The binder covers a surface of a bacterial Knr4/Smi1-like domain-containing protein where two helical segments meet neighbouring strands and loops. This surface combines hydrophobic side chains with charged residues and backbone groups available for hydrogen bonding. All structures and effects on binding described here are estimates from structure prediction, not measurements.

Target sequence: MEEWEPISFNELSDEIQKSEPDLSEELSNFWQSIKIDPIKWSEKDYGDEGGGFWVVALCGDKIIWYNDIEEGFNISNYNKLGEIKDYCCNQDELSWAVEKLFNFIKFGESLIQRTRT

Starting sequence of the 67-residue minibinder: MTEKEENLVILIAILIKNIEQLEEWAKEHPKQKKKLEELKKLAKKYMKEFDGKEDELEEAVKERLKQ

In silico complex, binder last:
């Protein structure tokens, strides 16, 4: 029985590339404006299991990050670069997370996040 | 302003804020410097749609950044 291992950078890149074609032109332009080279940030509740979680986008006080425990992209706040403030357990593809964040910014729509499995 | 131009204003405002934050972050994470330069190029690309109406762009971006 294999134990859980954190997602590798290459596996994360595959998850991103799988979802990028689903972005409309408008959402793709937004994604290009917010994406960063993925880097692990700390998270106090579950982040130590894999040495942090991969953060893939920065937009104001919001980040998009991959929860490799629950296998999904999530949006969270941060107060300090390098530390994820709010653990979330959505199982969204990247394109869904990007759309949620854009709609929040453009239309003031609420961000609905799962905090429990 | 057209809907396309309004969307570009949103993206330009986002880029300005992200560039500011990434400049601070790049002091401790130099691998992000390439991304910083990519964002600056992208902002210039979007701003070219407003050649001849830079004052309109500046005002709209300022208004967006208040939010």
């Amino acid at each position: 029985m294999e134990e859980w291992e954190p997602i590798s950078f290459n596996e994360l890149s595959d998850e991103i590339q799988k979802s990028e074609p689903d972005l409309s032109e408008e959402l793709s332009n937004f994604w290009q404006s917010i994406k960063i080279d993925p880097i692990k940030w700390s998270e106090k509740d579950y982040g130590d299991e894999g040495g942090g979680f991969w953060v893939v986008a920065l937009c104001g006080d919001k980040i998009i990050w991959y929860n490799d425990i629950e296998e999904g992209f999530n949006i969270s706040n941060y107060n300090k670069l390098g530390e994820i403030k709010d653990y979330c357990c959505n199982q969204d593809e990247l394109s869904w997370a990007v759309e949620k964040l854009f709609n929040f910014i453009k239309f003031g729509e609420s961000l609905i996040q799962r905090t429990r499995t | 302003m057209t809907e396309k131009e309004e969307n570009l204003v949103i993206l330009i405002a986002i880029l300005i804020k992200n560039i500011e934050q990434l400049e601070e972050w790049a002091k401790e994470h130099p691998k992000q410097k390439k991304k910083l330069e990519e964002l600056k190029k992208l902002a210039k690309k979007y701003m070219k749609e407003f050649d001849g109406k830079e004052d309109e762009l500046e005002e709209a971006v300022k208004e967006r950044l208040k939010q």

On the binder's first helix, N7, N18 and Q21 form hydrogen bonds with the target, L11 and I14 rest against target F30, and W25 covers target I36, I39, W41 and L81. The second helix runs along target Q32 to D37, and the third reaches target I105 through R64. Mutations always refer to the binder. Each candidate derives from the parent sequence, meaning the best design up to that point.

## Candidate 1: N7L/K35Q

Per the model, binding after N7L/K35Q moves sharply downward relative to the parent sequence. In helix 1, leucine exchanges the hydrogen bonds to target E26 and K106 for packing against E26 and F102. In helix 2, glutamine keeps the bond to the backbone of target K35 and removes a close pairing of positive charges, but binder Q32 loses its bond to target D37. The lost polar contacts may outweigh any relief from repulsion.

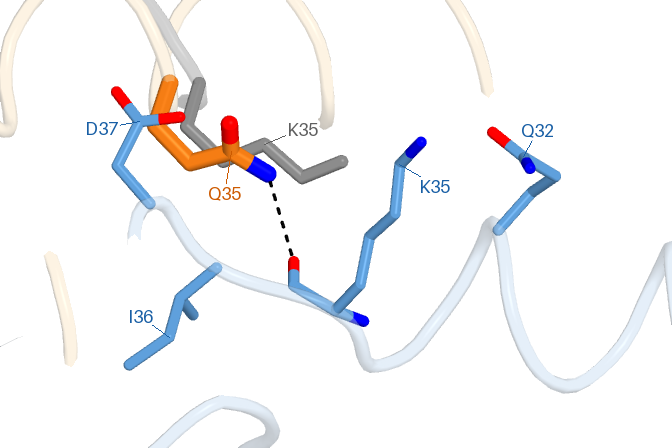
K35Q beside target Q32, K35, I36 and D37, with the old side chain gray, the new one orange and target residues blue. Each close-up shows one of several predicted models, with close polar atoms joined by dashes; the text goes by what most predictions agree on, which may be fewer bonds.

## Candidate 2: N7L/Q21K

The N7L/Q21K variant's predicted grip on the target is looser than before. Binder position 7 again gives up both hydrogen bonds. Further along helix 1, lysine loses the bond that Q21 makes to target Y78 and only grazes the surface. N7L is a plausible liability in both candidates, although neither isolates it.

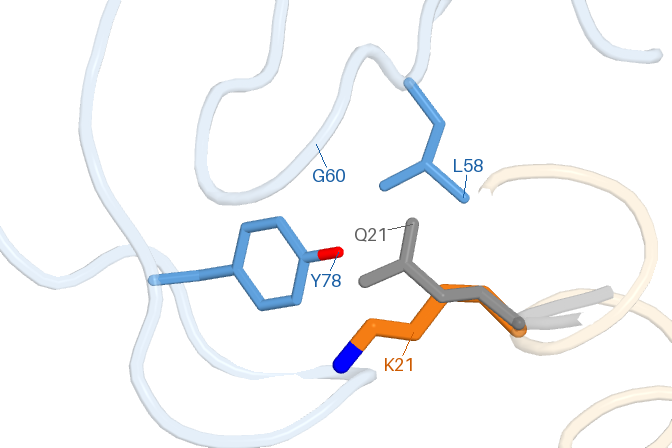
Q21K with target L58, G60 and Y78.

## Candidate 3: W25M/K31Q

Relative to the parent sequence, W25M/K31Q strengthens the modelled association, and both mutations are carried forward. Methionine in helix 1 only brushes the hydrophobic patch that tryptophan covers. Q31 in helix 2 remains peripheral, while binder Q32 gains packing against target D37. A smaller, flexible residue at position 25 may let the neighbouring helix settle, but the contacts do not clearly explain the gain.

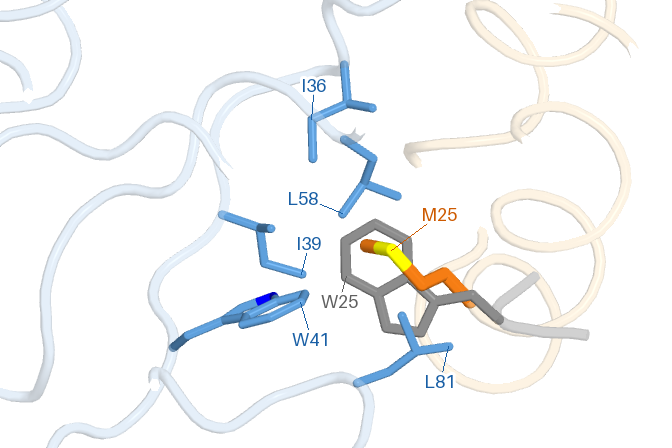
W25M with target I36, I39, W41, L58 and L81.

## Candidate 4: N18H/Q32R

Computed binding falls steeply after N18H/Q32R, and the binder can no longer be placed reliably. In the parent sequence, N18 bonds to the backbone of target S33 and L58, and binder Q32 to that of target D37. Such bonds demand precise reach, which an imidazole ring and a long arginine presumably fail to reproduce together.

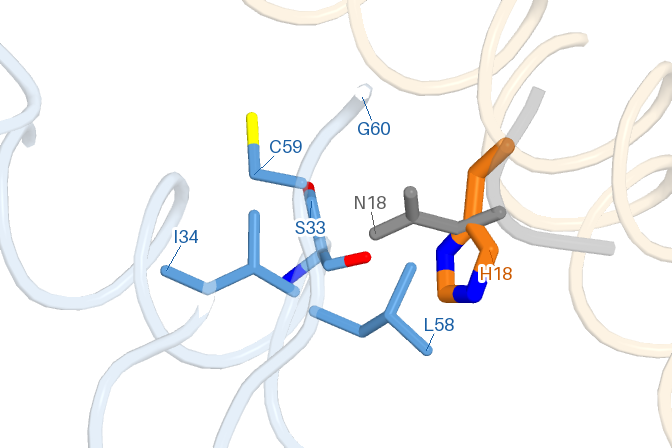
N18H near target S33, I34, L58, C59 and G60.

## Candidate 5: M25Y/L39V

The M25Y/L39V variant is expected to hold the target far more loosely. Tyrosine lies against target I39, W41 and L81 and adds a hydrogen bond to W41, whereas the shorter valine in helix 2 nearly loses touch with target S33. Reduced reach at position 39, renewed bulk at position 25, or both could be responsible.

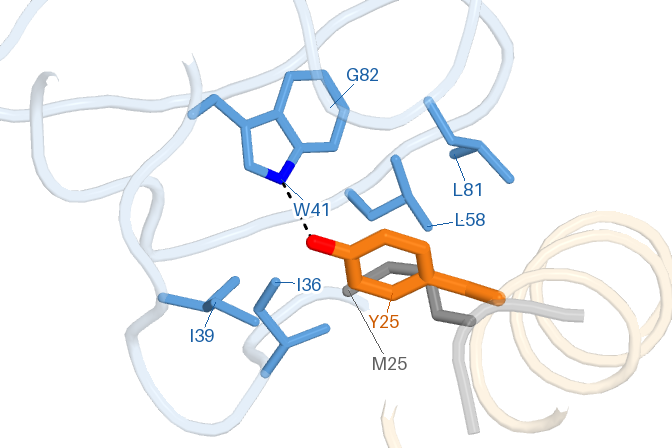
M25Y among target I36, I39, W41, L58 and L81.

## Candidate 6: I10L/L15A

I10L/L15A greatly weakens the predicted association. Both sites lie in helix 1. L10 still meets target K106, but A15 no longer reaches target S33. The salt bridge from binder E3 to target K106 also disappears, as does the packing of binder I14 against target I105. Removing most of L15 may leave the helix poorly supported.

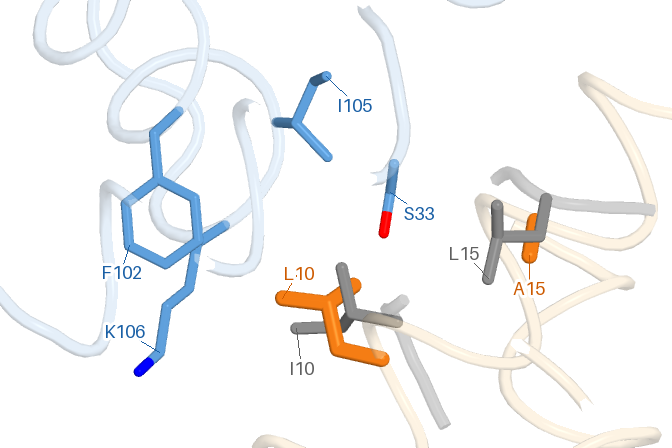
I10L/L15A with target S33, F102, I105 and K106.

## Candidate 7: H29F/L39K

Per the model, binding moves downward after H29F/L39K. Phenylalanine in the binder's loop preserves the contact with target I39. Lysine replaces packing against target S33 with hydrogen bonds to the backbone of target Q32, S33 and K35, and the E3 salt bridge is lost. The new bonds may not repay the cost of drawing a charged group out of water.

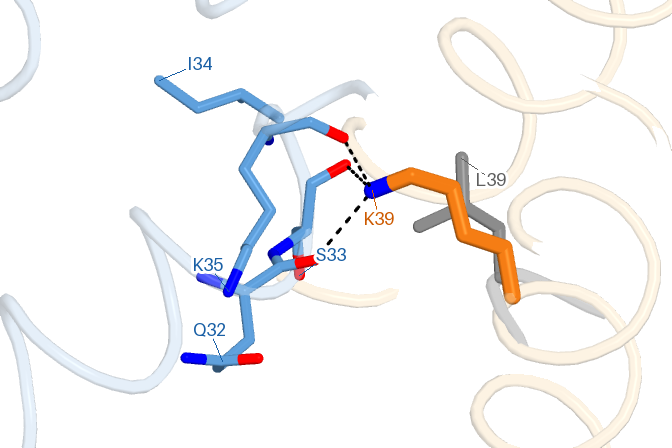
L39K alongside target Q32, S33, I34 and K35.

## Candidate 8: L11I/L42Q

The modelled grip of L11I/L42Q is much looser than that of the parent sequence. Isoleucine in helix 1 retains contact with target N29 but loses F30, and glutamine in helix 2 only skims target Q32. Branching nearer the backbone at position 11 and added polarity at position 42 probably suit this target helix less well than the two leucines.

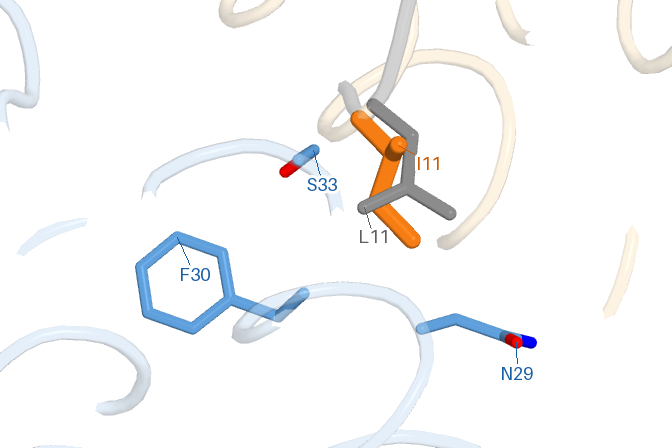
L11I with target N29, F30 and S33.

## Candidate 9: E24D/M25R

Relative to the parent sequence, E24D/M25R markedly weakens the computed association. Late in helix 1, the shorter aspartate loses target L81, while arginine meets L81 but leaves the rest of the hydrophobic patch. Binder H29 and Q32 also release target I39 and D37, respectively. A charge facing this patch may displace that end of the binder.

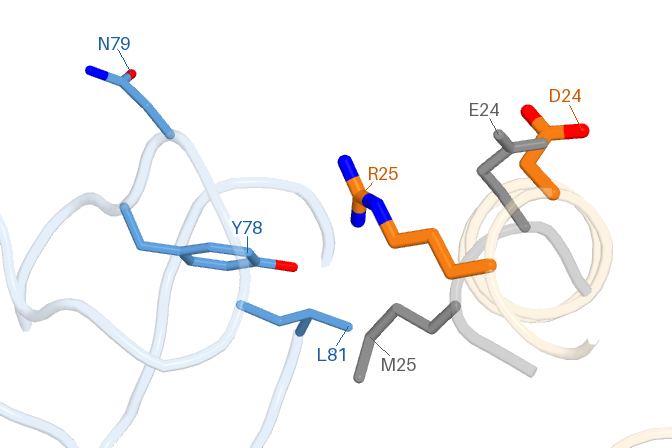
E24D/M25R near target Y78, N79 and L81, with the old binder superimposed on the new pose.

## Candidate 10: I14S/M25Y/Y46F

Predicted binding drops sharply after I14S/M25Y/Y46F. Serine in helix 1 keeps contact with target F30 but loses C59 and I105. Y25 again bonds to target W41, and F46 in helix 2 settles against target N29. Binder Q21 loses its bond to target G60. Both M25Y candidates fare poorly, which casts suspicion on tyrosine without proving it responsible.

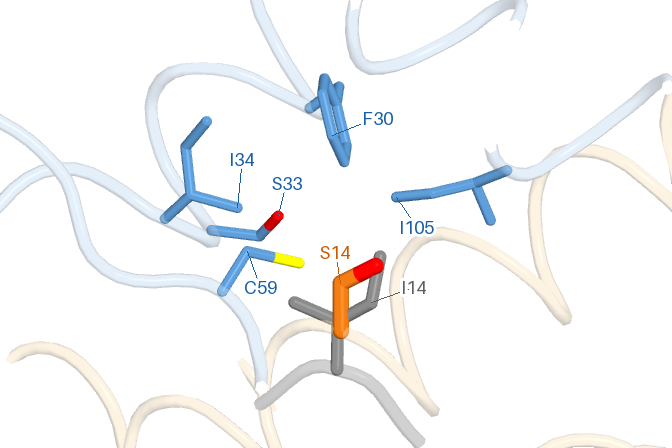
I14S with target F30, S33, I34, C59 and I105.

## Candidate 11: E24I/Q31Y/R64A

The E24I/Q31Y/R64A variant has a looser predicted hold on the target. I24 maintains contact with target L81, and Y31 adds packing against target D37 and I39. Alanine, however, removes the hydrogen bond from helix 3 to the backbone of target I105, and the E3 salt bridge is lost. These losses appear to outweigh the added packing.

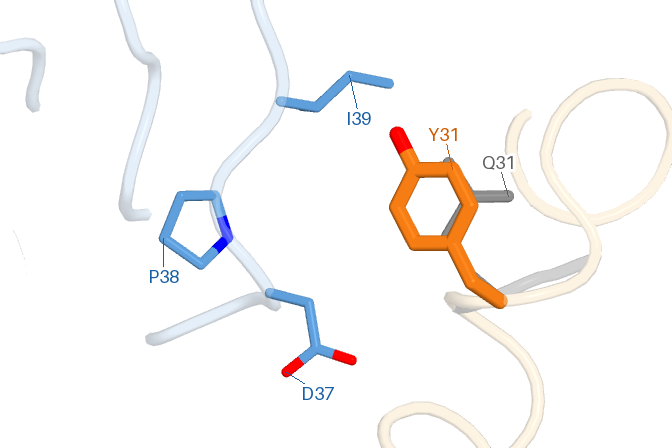
Q31Y beside target D37, P38 and I39.

## Candidate 12: N18S/Y46L

N18S/Y46L severely weakens the modelled association and leaves the binder's placement uncertain. Serine is probably too short to bridge the backbone of target S33 and L58 as asparagine does. Binder Y46 has only glancing contact with target N29 and S33 in the parent sequence, but its replacement may also contribute.

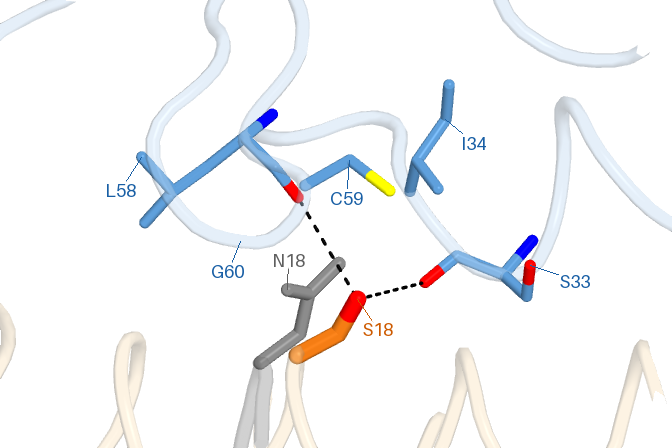
N18S near target S33, I34, L58, C59 and G60.

## Candidate 13: L42D/Y46N

Per the model, binding moves far downward after L42D/Y46N, and no dependable arrangement of the complex emerges. The original residues face target N29, Q32 and S33 from helix 2. Aspartate and asparagine are short, polar and poor helix formers, so they may both reduce packing and destabilize the helix.

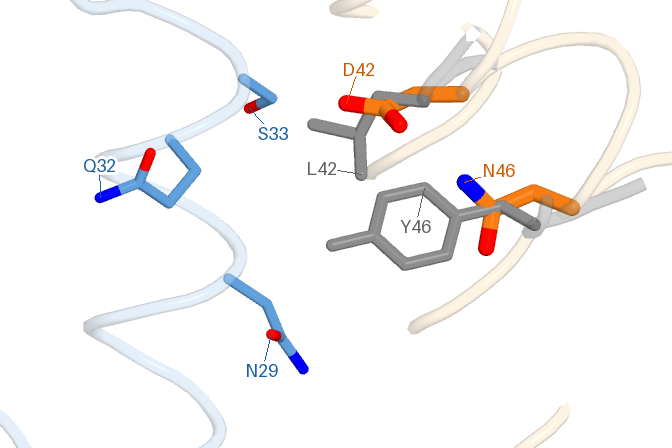
L42D/Y46N with target N29, Q32 and S33.

## Candidate 14: I14S/Q21K/L39F

The I14S/Q21K/L39F variant's predicted grip is tighter than before, and it becomes the parent sequence. Phenylalanine extends the contact at position 39 from target S33 to I34 and I36. S14 makes only faint contacts, and K21 trades hydrogen bonds to target G60 and Y78 for packing against L58. Because I14S and Q21K each occur in an earlier, poorer candidate, the broad aromatic ring is the likeliest contributor, though its effect is not isolated.

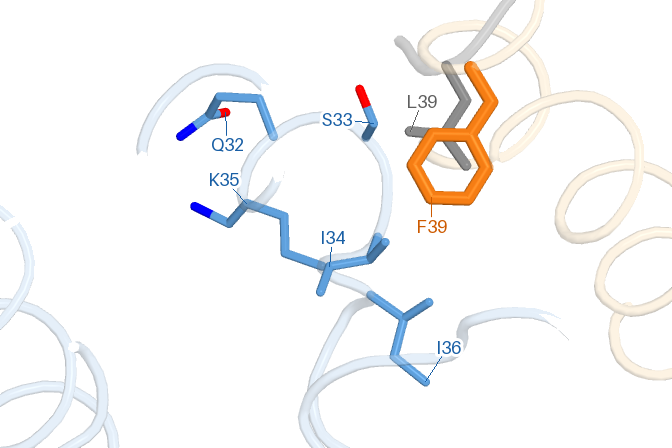
L39F alongside target Q32, S33, I34, K35 and I36.

## Candidate 15: K35R/D55E

K35R/D55E strengthens the computed association, and both mutations are retained. Arginine keeps the packing against target K35 and I36 and adds hydrogen bonds to the backbone of target Q32 and K35. Its guanidinium group can donate several bonds at once, plausibly offsetting the nearby positive charge. Binder M25 now sits against target I39 and L81, although F39 loses target I36. Position 55 in helix 3 has no persistent target contact before or after.

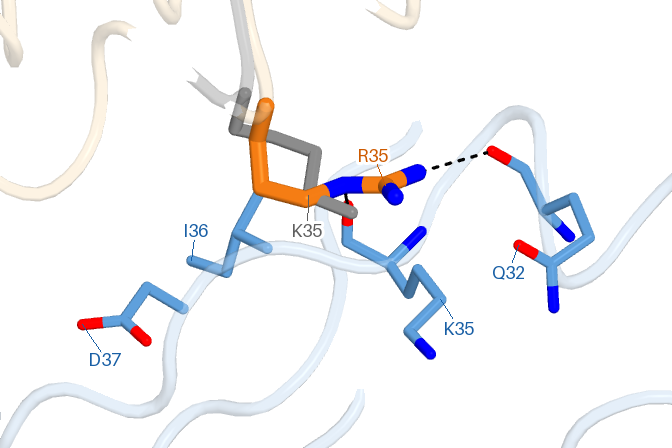
K35R with target Q32, K35, I36 and D37.

## Candidate 16: R35E/Y46F

Modelled binding declines steeply after R35E/Y46F, with no trustworthy placement of the binder. Glutamate might seem a natural partner for target K35, but it cannot donate arginine's hydrogen bonds and may be repelled by target D37. Loss of the hydroxyl at binder position 46 could also matter.

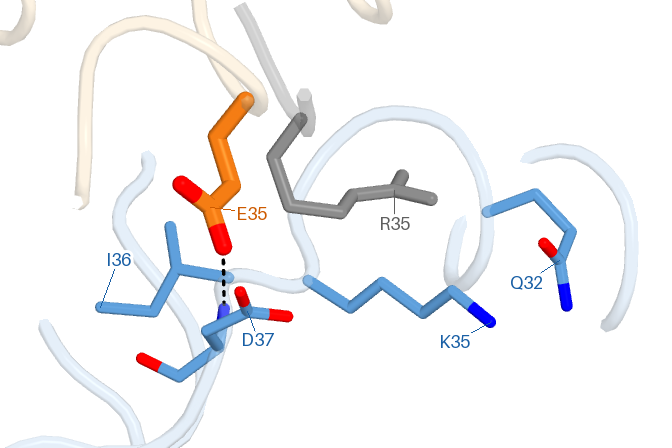
R35E near target Q32, K35, I36 and D37.

## Candidate 17: L15T/R35T

The L15T/R35T variant is predicted to grip the target far less tightly. T15 scarcely reaches target S33. T35 keeps contact with target I36 but loses the backbone hydrogen bonds, and binder M25 withdraws from target I39. Threonine seems too short at both sites, and its branched side chain is also less favorable in helices.

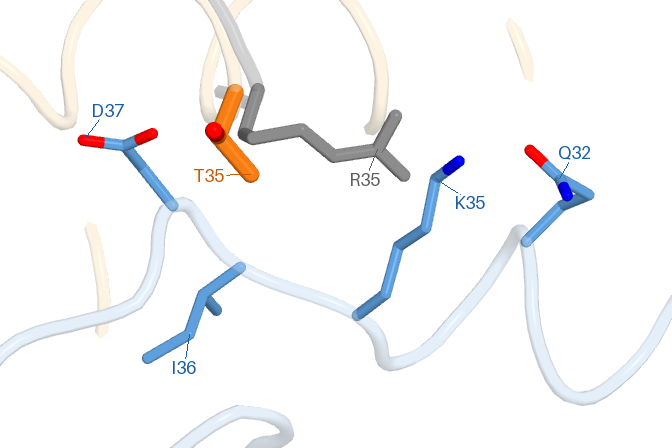
R35T beside target Q32, K35, I36 and D37.

## Candidate 18: K21L/R35F

Relative to the parent sequence, K21L/R35F greatly weakens the expected association. L21 rests against target L58 and G60, and F35 against target K35, I36 and D37, but arginine's hydrogen bonds are gone. Since both new residues still pack, the result suggests that bulk cannot replace hydrogen bond donors at position 35.

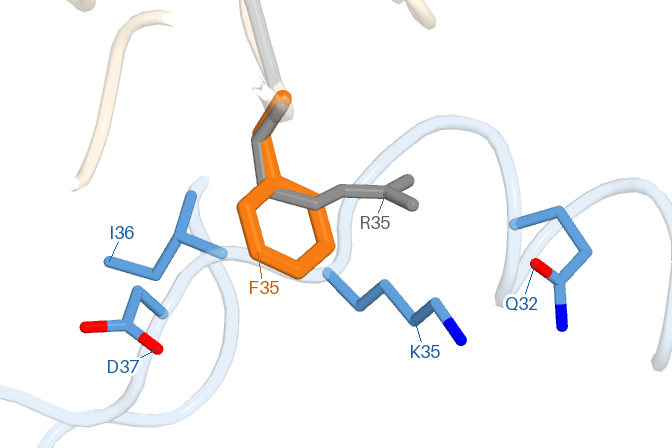
R35F with target Q32, K35, I36 and D37.

## Final design

The best design is candidate 15, which carries I14S/Q21K/W25M/K31Q/K35R/L39F/D55E. It is predicted to bind far better than the starting design, and its interface is modelled with confidence.

Final sequence: MTEKEENLVILIASLIKNIEKLEEMAKEHPQQKKRLEEFKKLAKKYMKEFDGKEEELEEAVKERLKQ

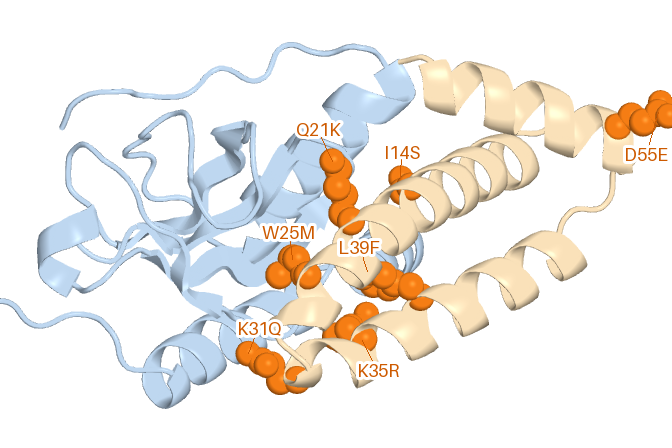
The final complex, with the target pale blue, the binder pale orange and side chains that differ from the start as orange spheres.

## What the target favors

Because every candidate combines mutations, preferences at single positions are inferences. The predictions favor side chains that hydrogen bond to the target's exposed backbone: asparagine at binder position 18 for target S33, L58 and G60, and arginine at position 35 for target Q32 and K35. Binder Q32 and R64 add similar bonds, while binder N7 links target E26 and K106.

Around these bonds, the predictions favor hydrophobic residues of suitable shape: leucines at positions 11, 15 and 42 along target N29 to S33, phenylalanine at 39 over target S33 to K35, and methionine at 25 against target I39 and L81. Serine at 14 and lysine at 21 are accommodated alongside F39.

The predictions disfavor candidates that replace binder N7, N18 or Y46, shorten positions 15 or 39, put tyrosine or arginine at 25, or place a neutral or acidic residue at 35. Added contacts alone are a poor guide, since several candidates gain packing or hydrogen bonds and are still predicted to bind more weakly.